The target is a Methanomicrobium protein containing a KARI N-terminal Rossmann domain. The site in question combines aromatic rings and prolines with a few charged side chains, and the binder is a helical miniprotein of 76 residues.

Target sequence: MINRDVLSDYFAQNCGGRIAGVIGYGAEGAVCAECLRGAGINAVVGVRPGPSWERASTAGFEVYFISDAVAMSDIVLITHPPAIFEAIFPRFVRPFLRAGQELWFLDSNCLLLLHPDCPRRDEFALPEGVKIRIVGTDDFC

Starting binder: MSAEEKLREKIKEKLIEIVKELGQPSMVEEVRKAFAEIPNVNKAINKVLRKLRYEKGISVDKLEDIEEIIDDLFEQ

The two are predicted to dock like this:
Amino acid sequence: MINRDVLSDYFAQNCGGRIAGVIGYGAEGAVCAECLRGAGINAVVGVRPGPSWERASTAGFEVYFISDAVAMSDIVLITHPPAIFEAIFPRFVRPFLRAGQELWFLDSNCLLLLHPDCPRRDEFALPEGVKIRIVGTDDFC
Amino acid sequence: MSAEEKLREKIKEKLIEIVKELGQPSMVEEVRKAFAEIPNVNKAINKVLRKLRYEKGISVDKLEDIEEIIDDLFEQ
């Protein structure tokens, strides 16, 4: 896990002037949302209804359905591990992506599902114009 | 009818049952309209859930229950 100060600096350098949608609000998602807010980035939280919604709201974030957070954001930050990403992406993320957005991953193992050789590649194919980044790196994938 | 069309129809009919049980009979027409006008089933579901949340004030706890029911239909 990247140090919080390092993560906040990373977000400040790479996210300025844009809306970041933090998808997921577990331990990793909460750290990301807090670091984005600490860096002065406009961050919203996208989660399914449930305990995570209440925790994020209590922490002072604007909370939306995942699909709404995806649609409204310039940067869609996936904080889930691969198994959860696999479950939510086709239903709640992929249909709401648009050209010009950036899709960022906290866990680089999620990218295995996007590989052309993946059996489910059609369900995970990105719309044209969506760039992929792994948090902590300097370049797009 | 394809499997996807059957699933879509099951979800629509279940949402109609749910909104009646919630005491929101005016939402029956909203469900029908969303499913008639929006080709993507997940976008149609999202529109209904948004109206329940933001226009009808349905609680997050109840929306969680609704999403679990919908998840079960996708897994059948």

Every structure here is predicted, and every verdict on binding is computed from those models rather than measured.

At the start, binder helix 3 lies across target F65, S67 and D68 and reaches target R91, P95 and F96. Binder helix 4 meets target P49, G50 and W53, and offers acidic side chains to target R48 and R91. Each trial mutates the running best, initially the starting binder, and its mutations are kept only if predicted binding improves.

Problem: How does the R53H variant bind the target compared with the running best?

Solution: It is predicted to bind far more weakly. Binder R53, on helix 3, rests against target F65, and with histidine there the model cannot place the binder reliably. The shorter side chain may fail to reach across the aromatic ring as arginine does.

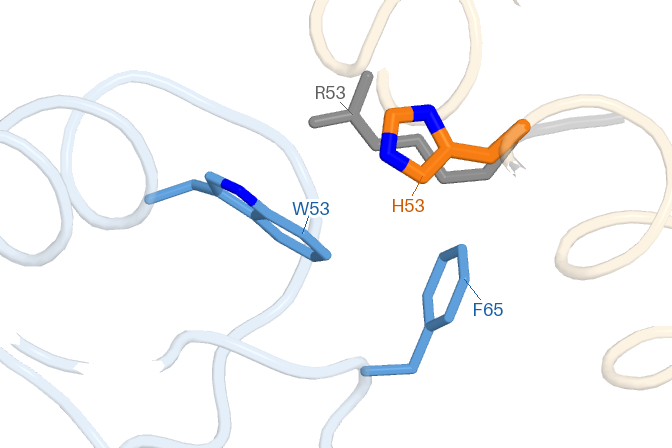
R53H is overlaid on the earlier design's pose, with the old side chain gray, the new one orange, and target W53 and F65 blue. Dashes in these pictures mark polar contacts in a single prediction; the text goes by what most predictions agree on, which may be fewer bonds.

Problem: Are K43M and R50H together a help, a hindrance, or neither?

Solution: A large predicted hindrance. On helix 3, K43 hydrogen-bonds to the backbone of target P95 and touches P95 and F96, while binder R50 lies against target F65 and forms a salt bridge with D68. The variant has no dependable pose. Losing those polar links could explain this, though neither mutation is tested alone.

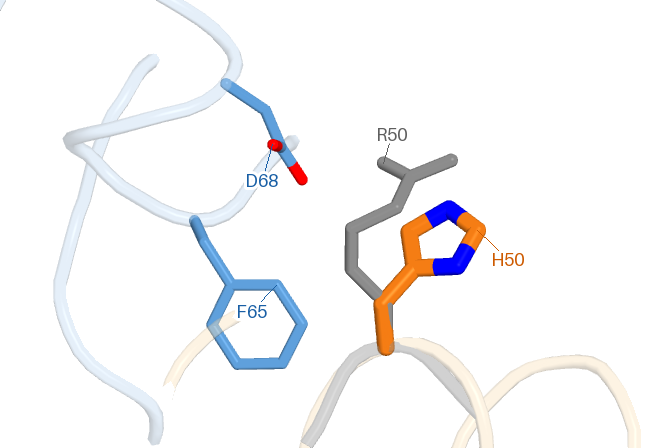
R50H is laid onto the earlier pose beside target F65 and D68.

Problem: What effect do N46W and E64Q have on affinity?

Solution: Computed affinity falls sharply. Binder N46, on helix 3, hydrogen-bonds to target S67 and D68, and binder E64, on helix 4, sits against target P49 and G50. No convincing complex emerges afterward. Tryptophan might crowd its neighbors, but the charge lost at 64 could also matter.

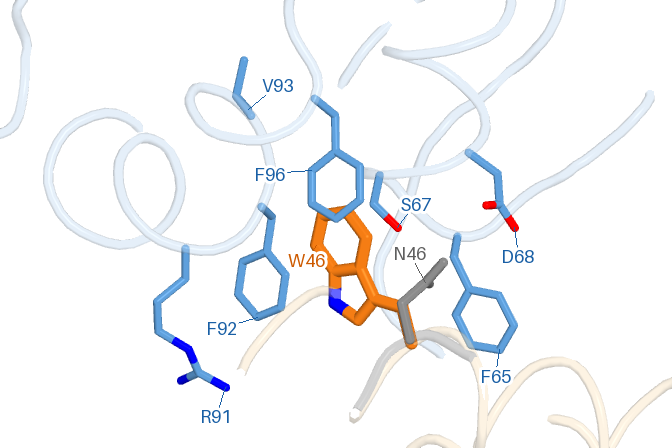
N46W is superimposed on the earlier pose among target F65, S67, D68, R91, F92, V93 and F96.

Problem: How does a variant with R50L and E64R compare with the running best?

Solution: It is expected to bind much more weakly, and its placement is uncertain. Leucine cannot reproduce binder R50's salt bridge to target D68, while E64R reverses a charge beside the loop bearing target R48, P49 and G50. Either could be responsible.

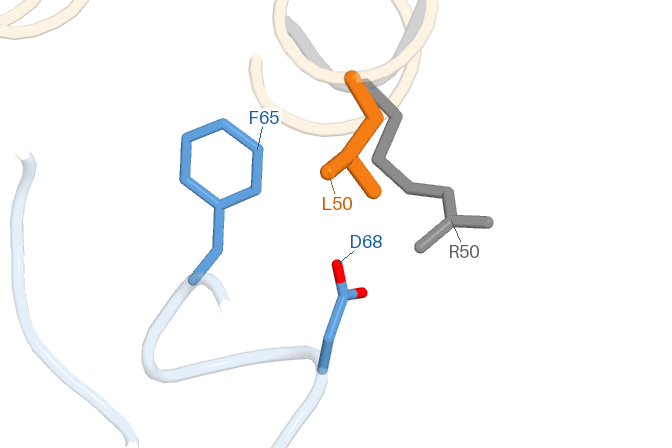
R50L appears on the earlier pose with target F65 and D68.

Problem: What is the verdict on N46Q with V60I: help, hindrance, or neither?

Solution: A large help in the prediction, and both mutations enter the running best. Binder Q46 keeps the hydrogen bond to target S67, gives up the one to D68, and reaches F92 and F96. On helix 4, I60 touches target P49 and W53 just as valine did. Each side chain gains one carbon and may fill its space better, but the credit cannot be divided.

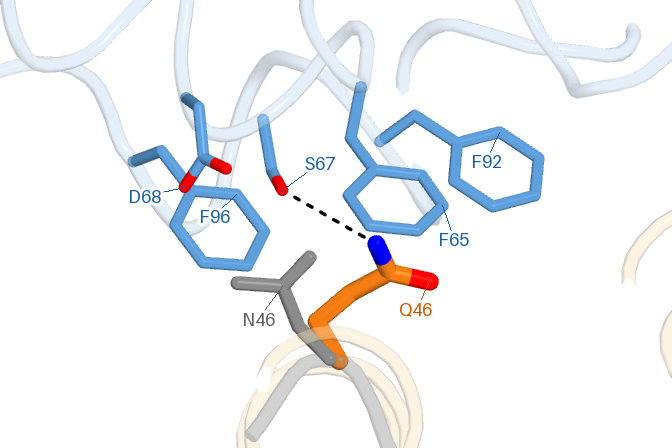
N46Q is shown with target F65, S67, D68, F92 and F96.

Problem: How do E64H and F74W affect affinity?

Solution: Predicted affinity drops steeply. Binder H64 retains contact with target P49 and G50 and adds a hydrogen bond to the P49 backbone. Near the end of helix 4, W74 leans on target R91 as phenylalanine did. These contacts do not explain the loss, a reminder that an extra hydrogen bond guarantees nothing.

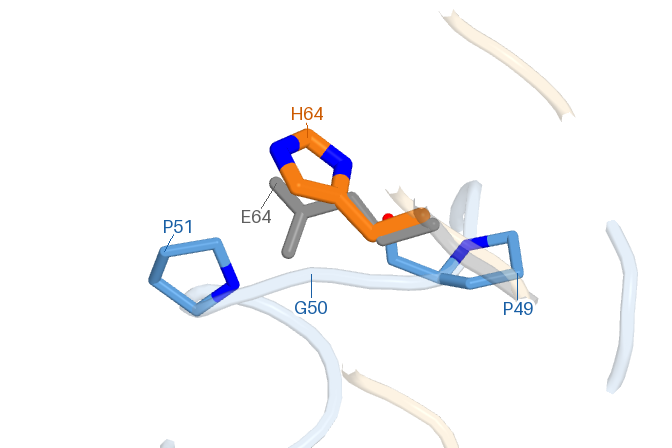
E64H is shown beside target P49, G50 and P51.

Problem: How does the E67F variant bind compared with the running best?

Solution: It is modelled to bind about equally well, so E67 stays. This helix 4 glutamate forms a salt bridge with target R48 and touches P49, whereas phenylalanine contacts target R48, P49, F65 and F92. Binder Q46 also gains packing against target F65 and S67 and a hydrogen bond to D68, while binder N42 loses its hydrogen bond to target R91. The gains and losses may cancel.

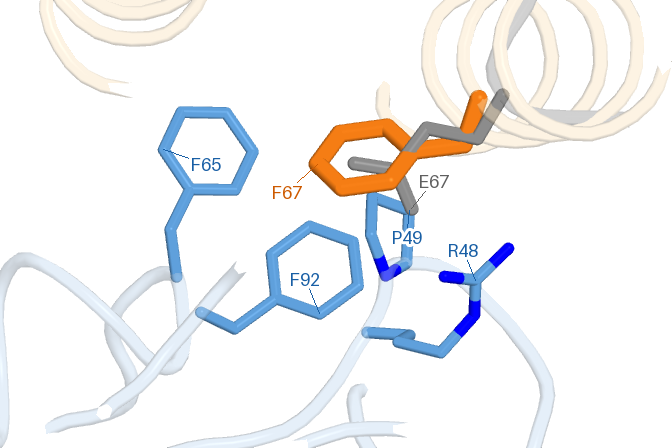
E67F is shown among target R48, P49, F65 and F92.

Problem: Does Q46M help binding, hinder it, or do neither?

Solution: It is predicted to help, and M46 joins I60 in the running best. Methionine gives up glutamine's hydrogen bond to target S67 but touches F65 as well as F92 and F96. A flexible, nonpolar side chain probably suits these three aromatic rings better than an amide, which is costly to take out of water.

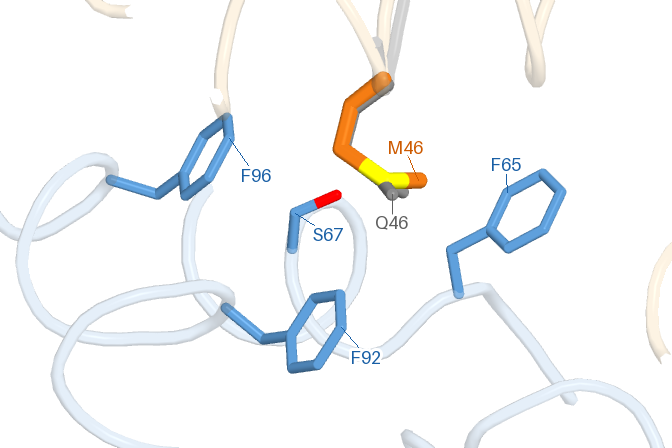
Q46M is shown with target F65, S67, F92 and F96.

Problem: What do R50K and E64Y do to affinity?

Solution: Computed affinity decreases. Binder K50 preserves the contact with target F65 and the salt bridge to D68, and adds a hydrogen bond to S67. Binder Y64 still meets target P49 and G50. With no partner lost, the contacts leave the decline unexplained.

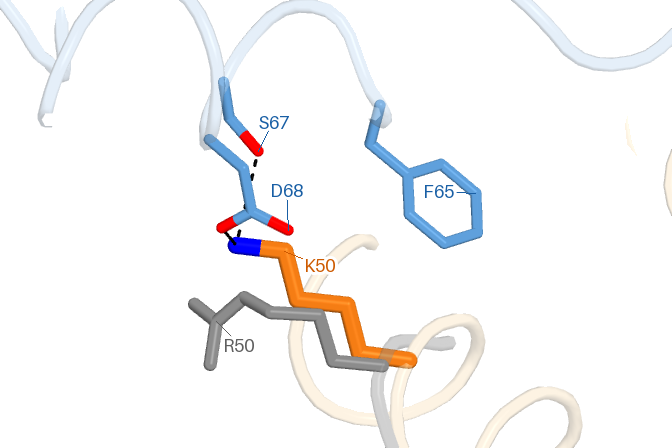
R50K is shown next to target F65, S67 and D68.

Problem: How does the L63G variant compare with the running best?

Solution: Its predicted binding is far weaker. Binder L63, on helix 4, touches both target P49 and F65 in the running best, and the glycine variant finds no trustworthy position. Removing the side chain likely leaves a hydrophobic gap, and glycine may also loosen the helix.

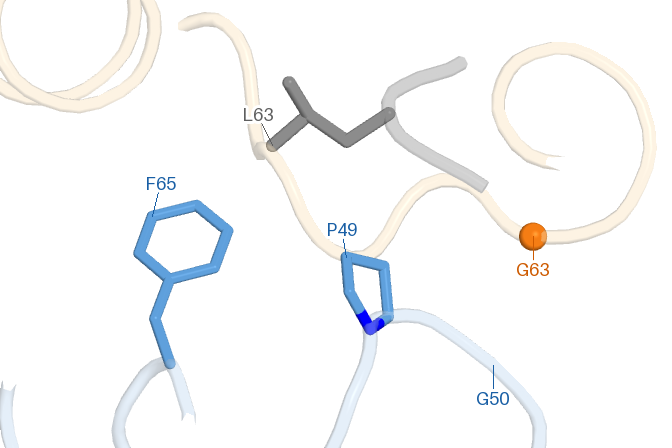
L63G is overlaid on the earlier pose near target P49, G50 and F65.

Problem: Are L49F and D71L a help, a hindrance, or neither?

Solution: A major hindrance, by the model's estimate. On helix 3, F49 settles against target F65, which leucine only grazed. On helix 4, L71 touches target R91 but forfeits aspartate's salt bridges to R48 and R91. Binder E67 gains packing with target R48, and binder N42 loses its hydrogen bond to target R91. The lost charge pairing plausibly outweighs the added packing.

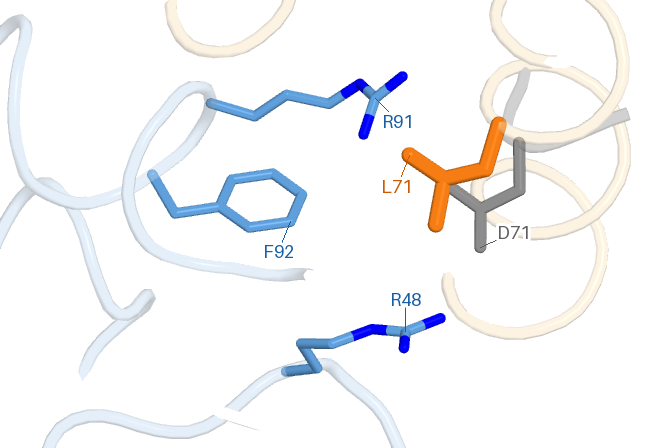
D71L is shown with target R48, R91 and F92.

Problem: How does affinity respond to I60L and E64L?

Solution: It is predicted to fall a long way. Binder L60 keeps target W53 but loses P49, and binder L64 merely brushes target P49, where glutamate met both P49 and G50. Both mutations thin the contact with this loop, suggesting that shape matters here beyond simple hydrophobicity.

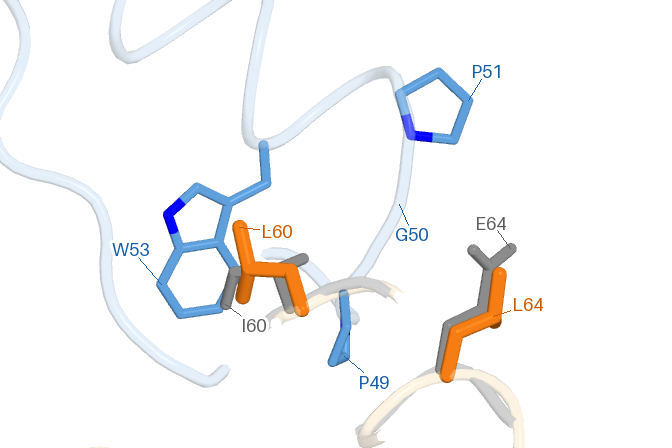
I60L and E64L are shown along target P49, G50, P51 and W53.

Problem: How does the D71E variant bind relative to the running best?

Solution: Much more weakly, according to the prediction. Glutamate keeps the salt bridges to target R48 and R91, yet binder M46 loses touch with target F92. The longer side chain may nudge the binder out of position, so matching the charge appears insufficient.

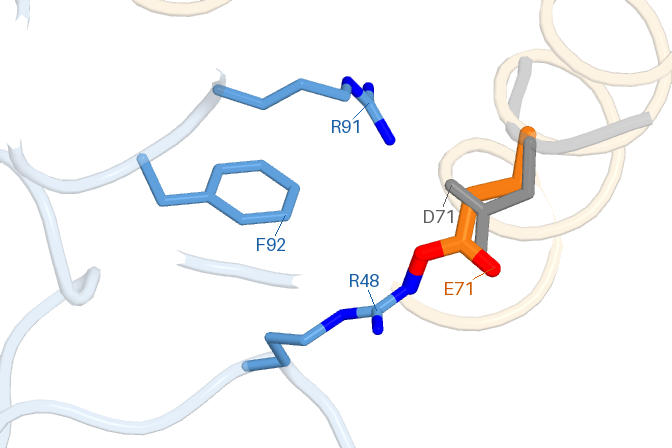
D71E is shown beside target R48, R91 and F92.

Problem: Do E64S and E67D help, hinder, or make no difference?

Solution: They greatly hinder modelled binding, leaving no reliable complex. Binder E64 had rested on target P49 and G50, while binder E67 paired with target R48 and touched P49. Both replacements are shorter and may not span the gap, and both favor helices less than glutamate does.

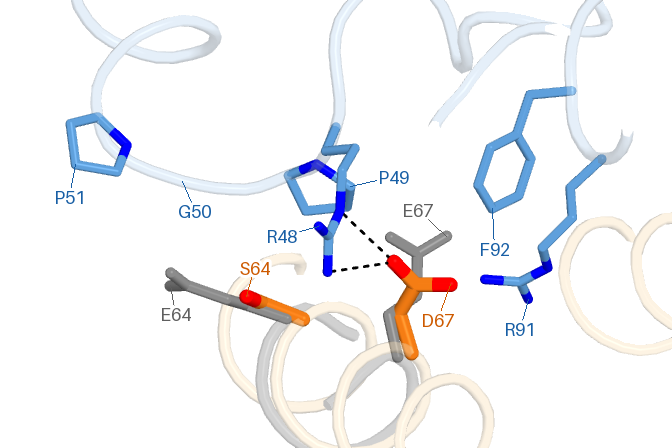
E67D and E64S are shown with target R48, P49, G50, P51, R91 and F92.

Problem: What is the effect of K43Q and F74Y on affinity?

Solution: Predicted affinity increases, and both mutations join M46 and I60 in the running best. Binder Q43 keeps lysine's hydrogen bond to the target P95 backbone and its contacts with P95 and F96. Binder Y74 stays against target R91, while binder N42 loses its hydrogen bond to that arginine. The contacts reveal neither the reason for the gain nor which mutation supplies it.

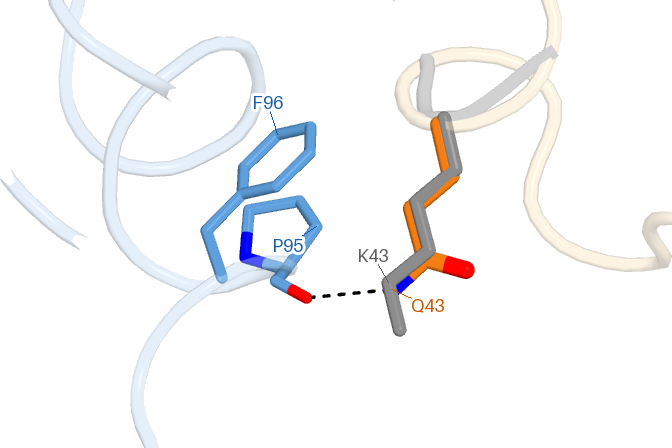
K43Q is shown against target P95 and F96.

Problem: How does a variant carrying M46L and I60T compare with the running best?

Solution: It is expected to bind far more weakly, with no clear docking position. Branched leucine may fit among target F65, F92 and F96 less readily than methionine. Threonine offers target P49 and W53 a smaller, more polar surface than isoleucine. Either change could account for the result.

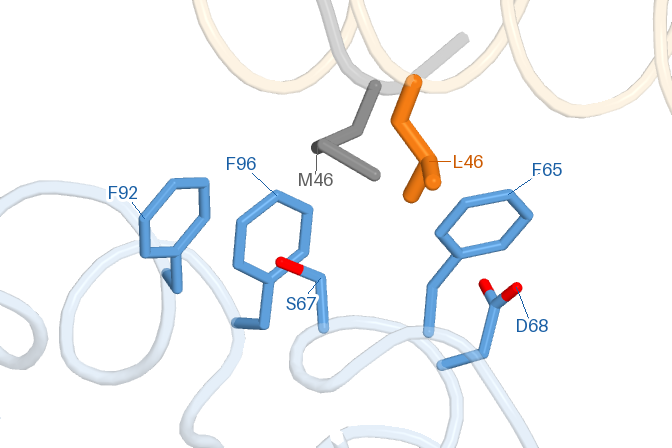
M46L is shown amid target F65, S67, D68, F92 and F96.

Problem: Is N42D with E67Y a help, a hindrance, or neither?

Solution: A severe predicted hindrance. On helix 3, D42 stays against target R91 and gains a salt bridge to it, but loses asparagine's hydrogen bond to the target P90 backbone. Binder Y67 trades a salt bridge for packing across target R48, P49, F65 and F92. Phenylalanine made that trade harmlessly in an earlier design, so suspicion falls on D42 or the tyrosine hydroxyl, without proof against either.

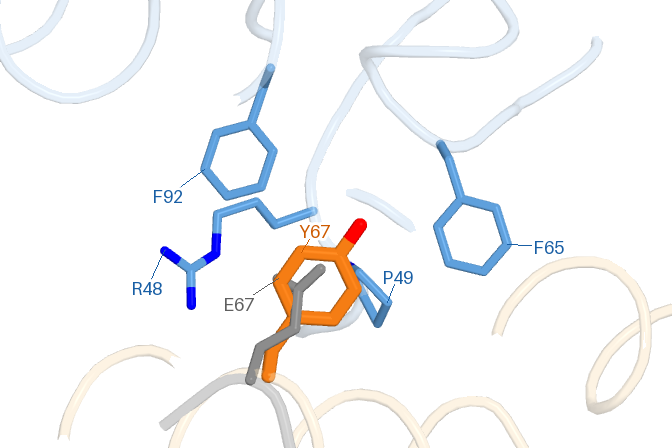
E67Y is shown with target R48, P49, F65 and F92.

Problem: How does E64P affect affinity?

Solution: Computed affinity plunges. Glutamate had lain against target P49 and G50, and the proline variant cannot be positioned with confidence. Proline lacks the backbone amide hydrogen used within a helix, so it may distort helix 4.

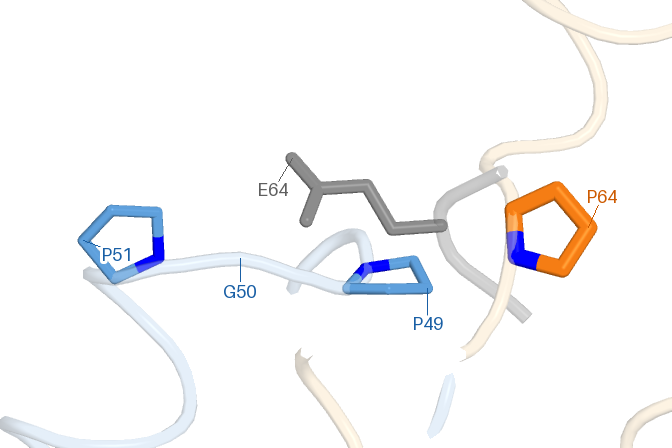
E64P is shown near target P49, G50 and P51.

The best design overall carries K43Q, N46M, V60I and F74Y. It is predicted to bind far better than the starting binder, with a confidently modelled interface.

Final binder: MSAEEKLREKIKEKLIEIVKELGQPSMVEEVRKAFAEIPNVNQAIMKVLRKLRYEKGISIDKLEDIEEIIDDLYEQ

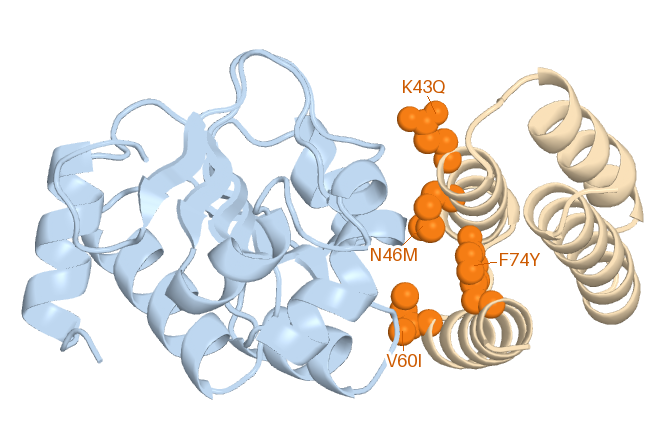
The whole final complex is shown with the target pale blue, the binder pale orange, and side chains that differ from the start as orange spheres.

On binder helix 3, the predictions favor a flexible, nonpolar methionine at 46, facing target F65, F92 and F96. This is the only improvement traced to a single mutation. They also favor keeping arginine at binder 53 against target F65, and at binder 50, where it adds a salt bridge to target D68. Amides at binder 42 and 43 supply hydrogen bonds to the target backbone, though the evidence for 42, 43 and 50 comes from paired mutations.

On helix 4, the favored arrangement puts isoleucine at 60 against target P49 and W53, leucine at 63 against target P49 and F65, and tyrosine at 74 against target R91. The choices at 60 and 74 likewise rest on pairs. Binder 71 does best as a short aspartate bridging target R48 and R91, while binder 67 accepts glutamate or, in the design where it was tried, phenylalanine. Glutamate remains the safest choice at binder 64, since every variant replacing it fares worse, although only proline is tried alone.

The predictions argue against glycine at 63, proline at 64, histidine at 53 and a longer acid at 71. Above all, they favor side chains of closely matched length and shape, covering the target's aromatic rings and prolines while keeping its charged residues paired.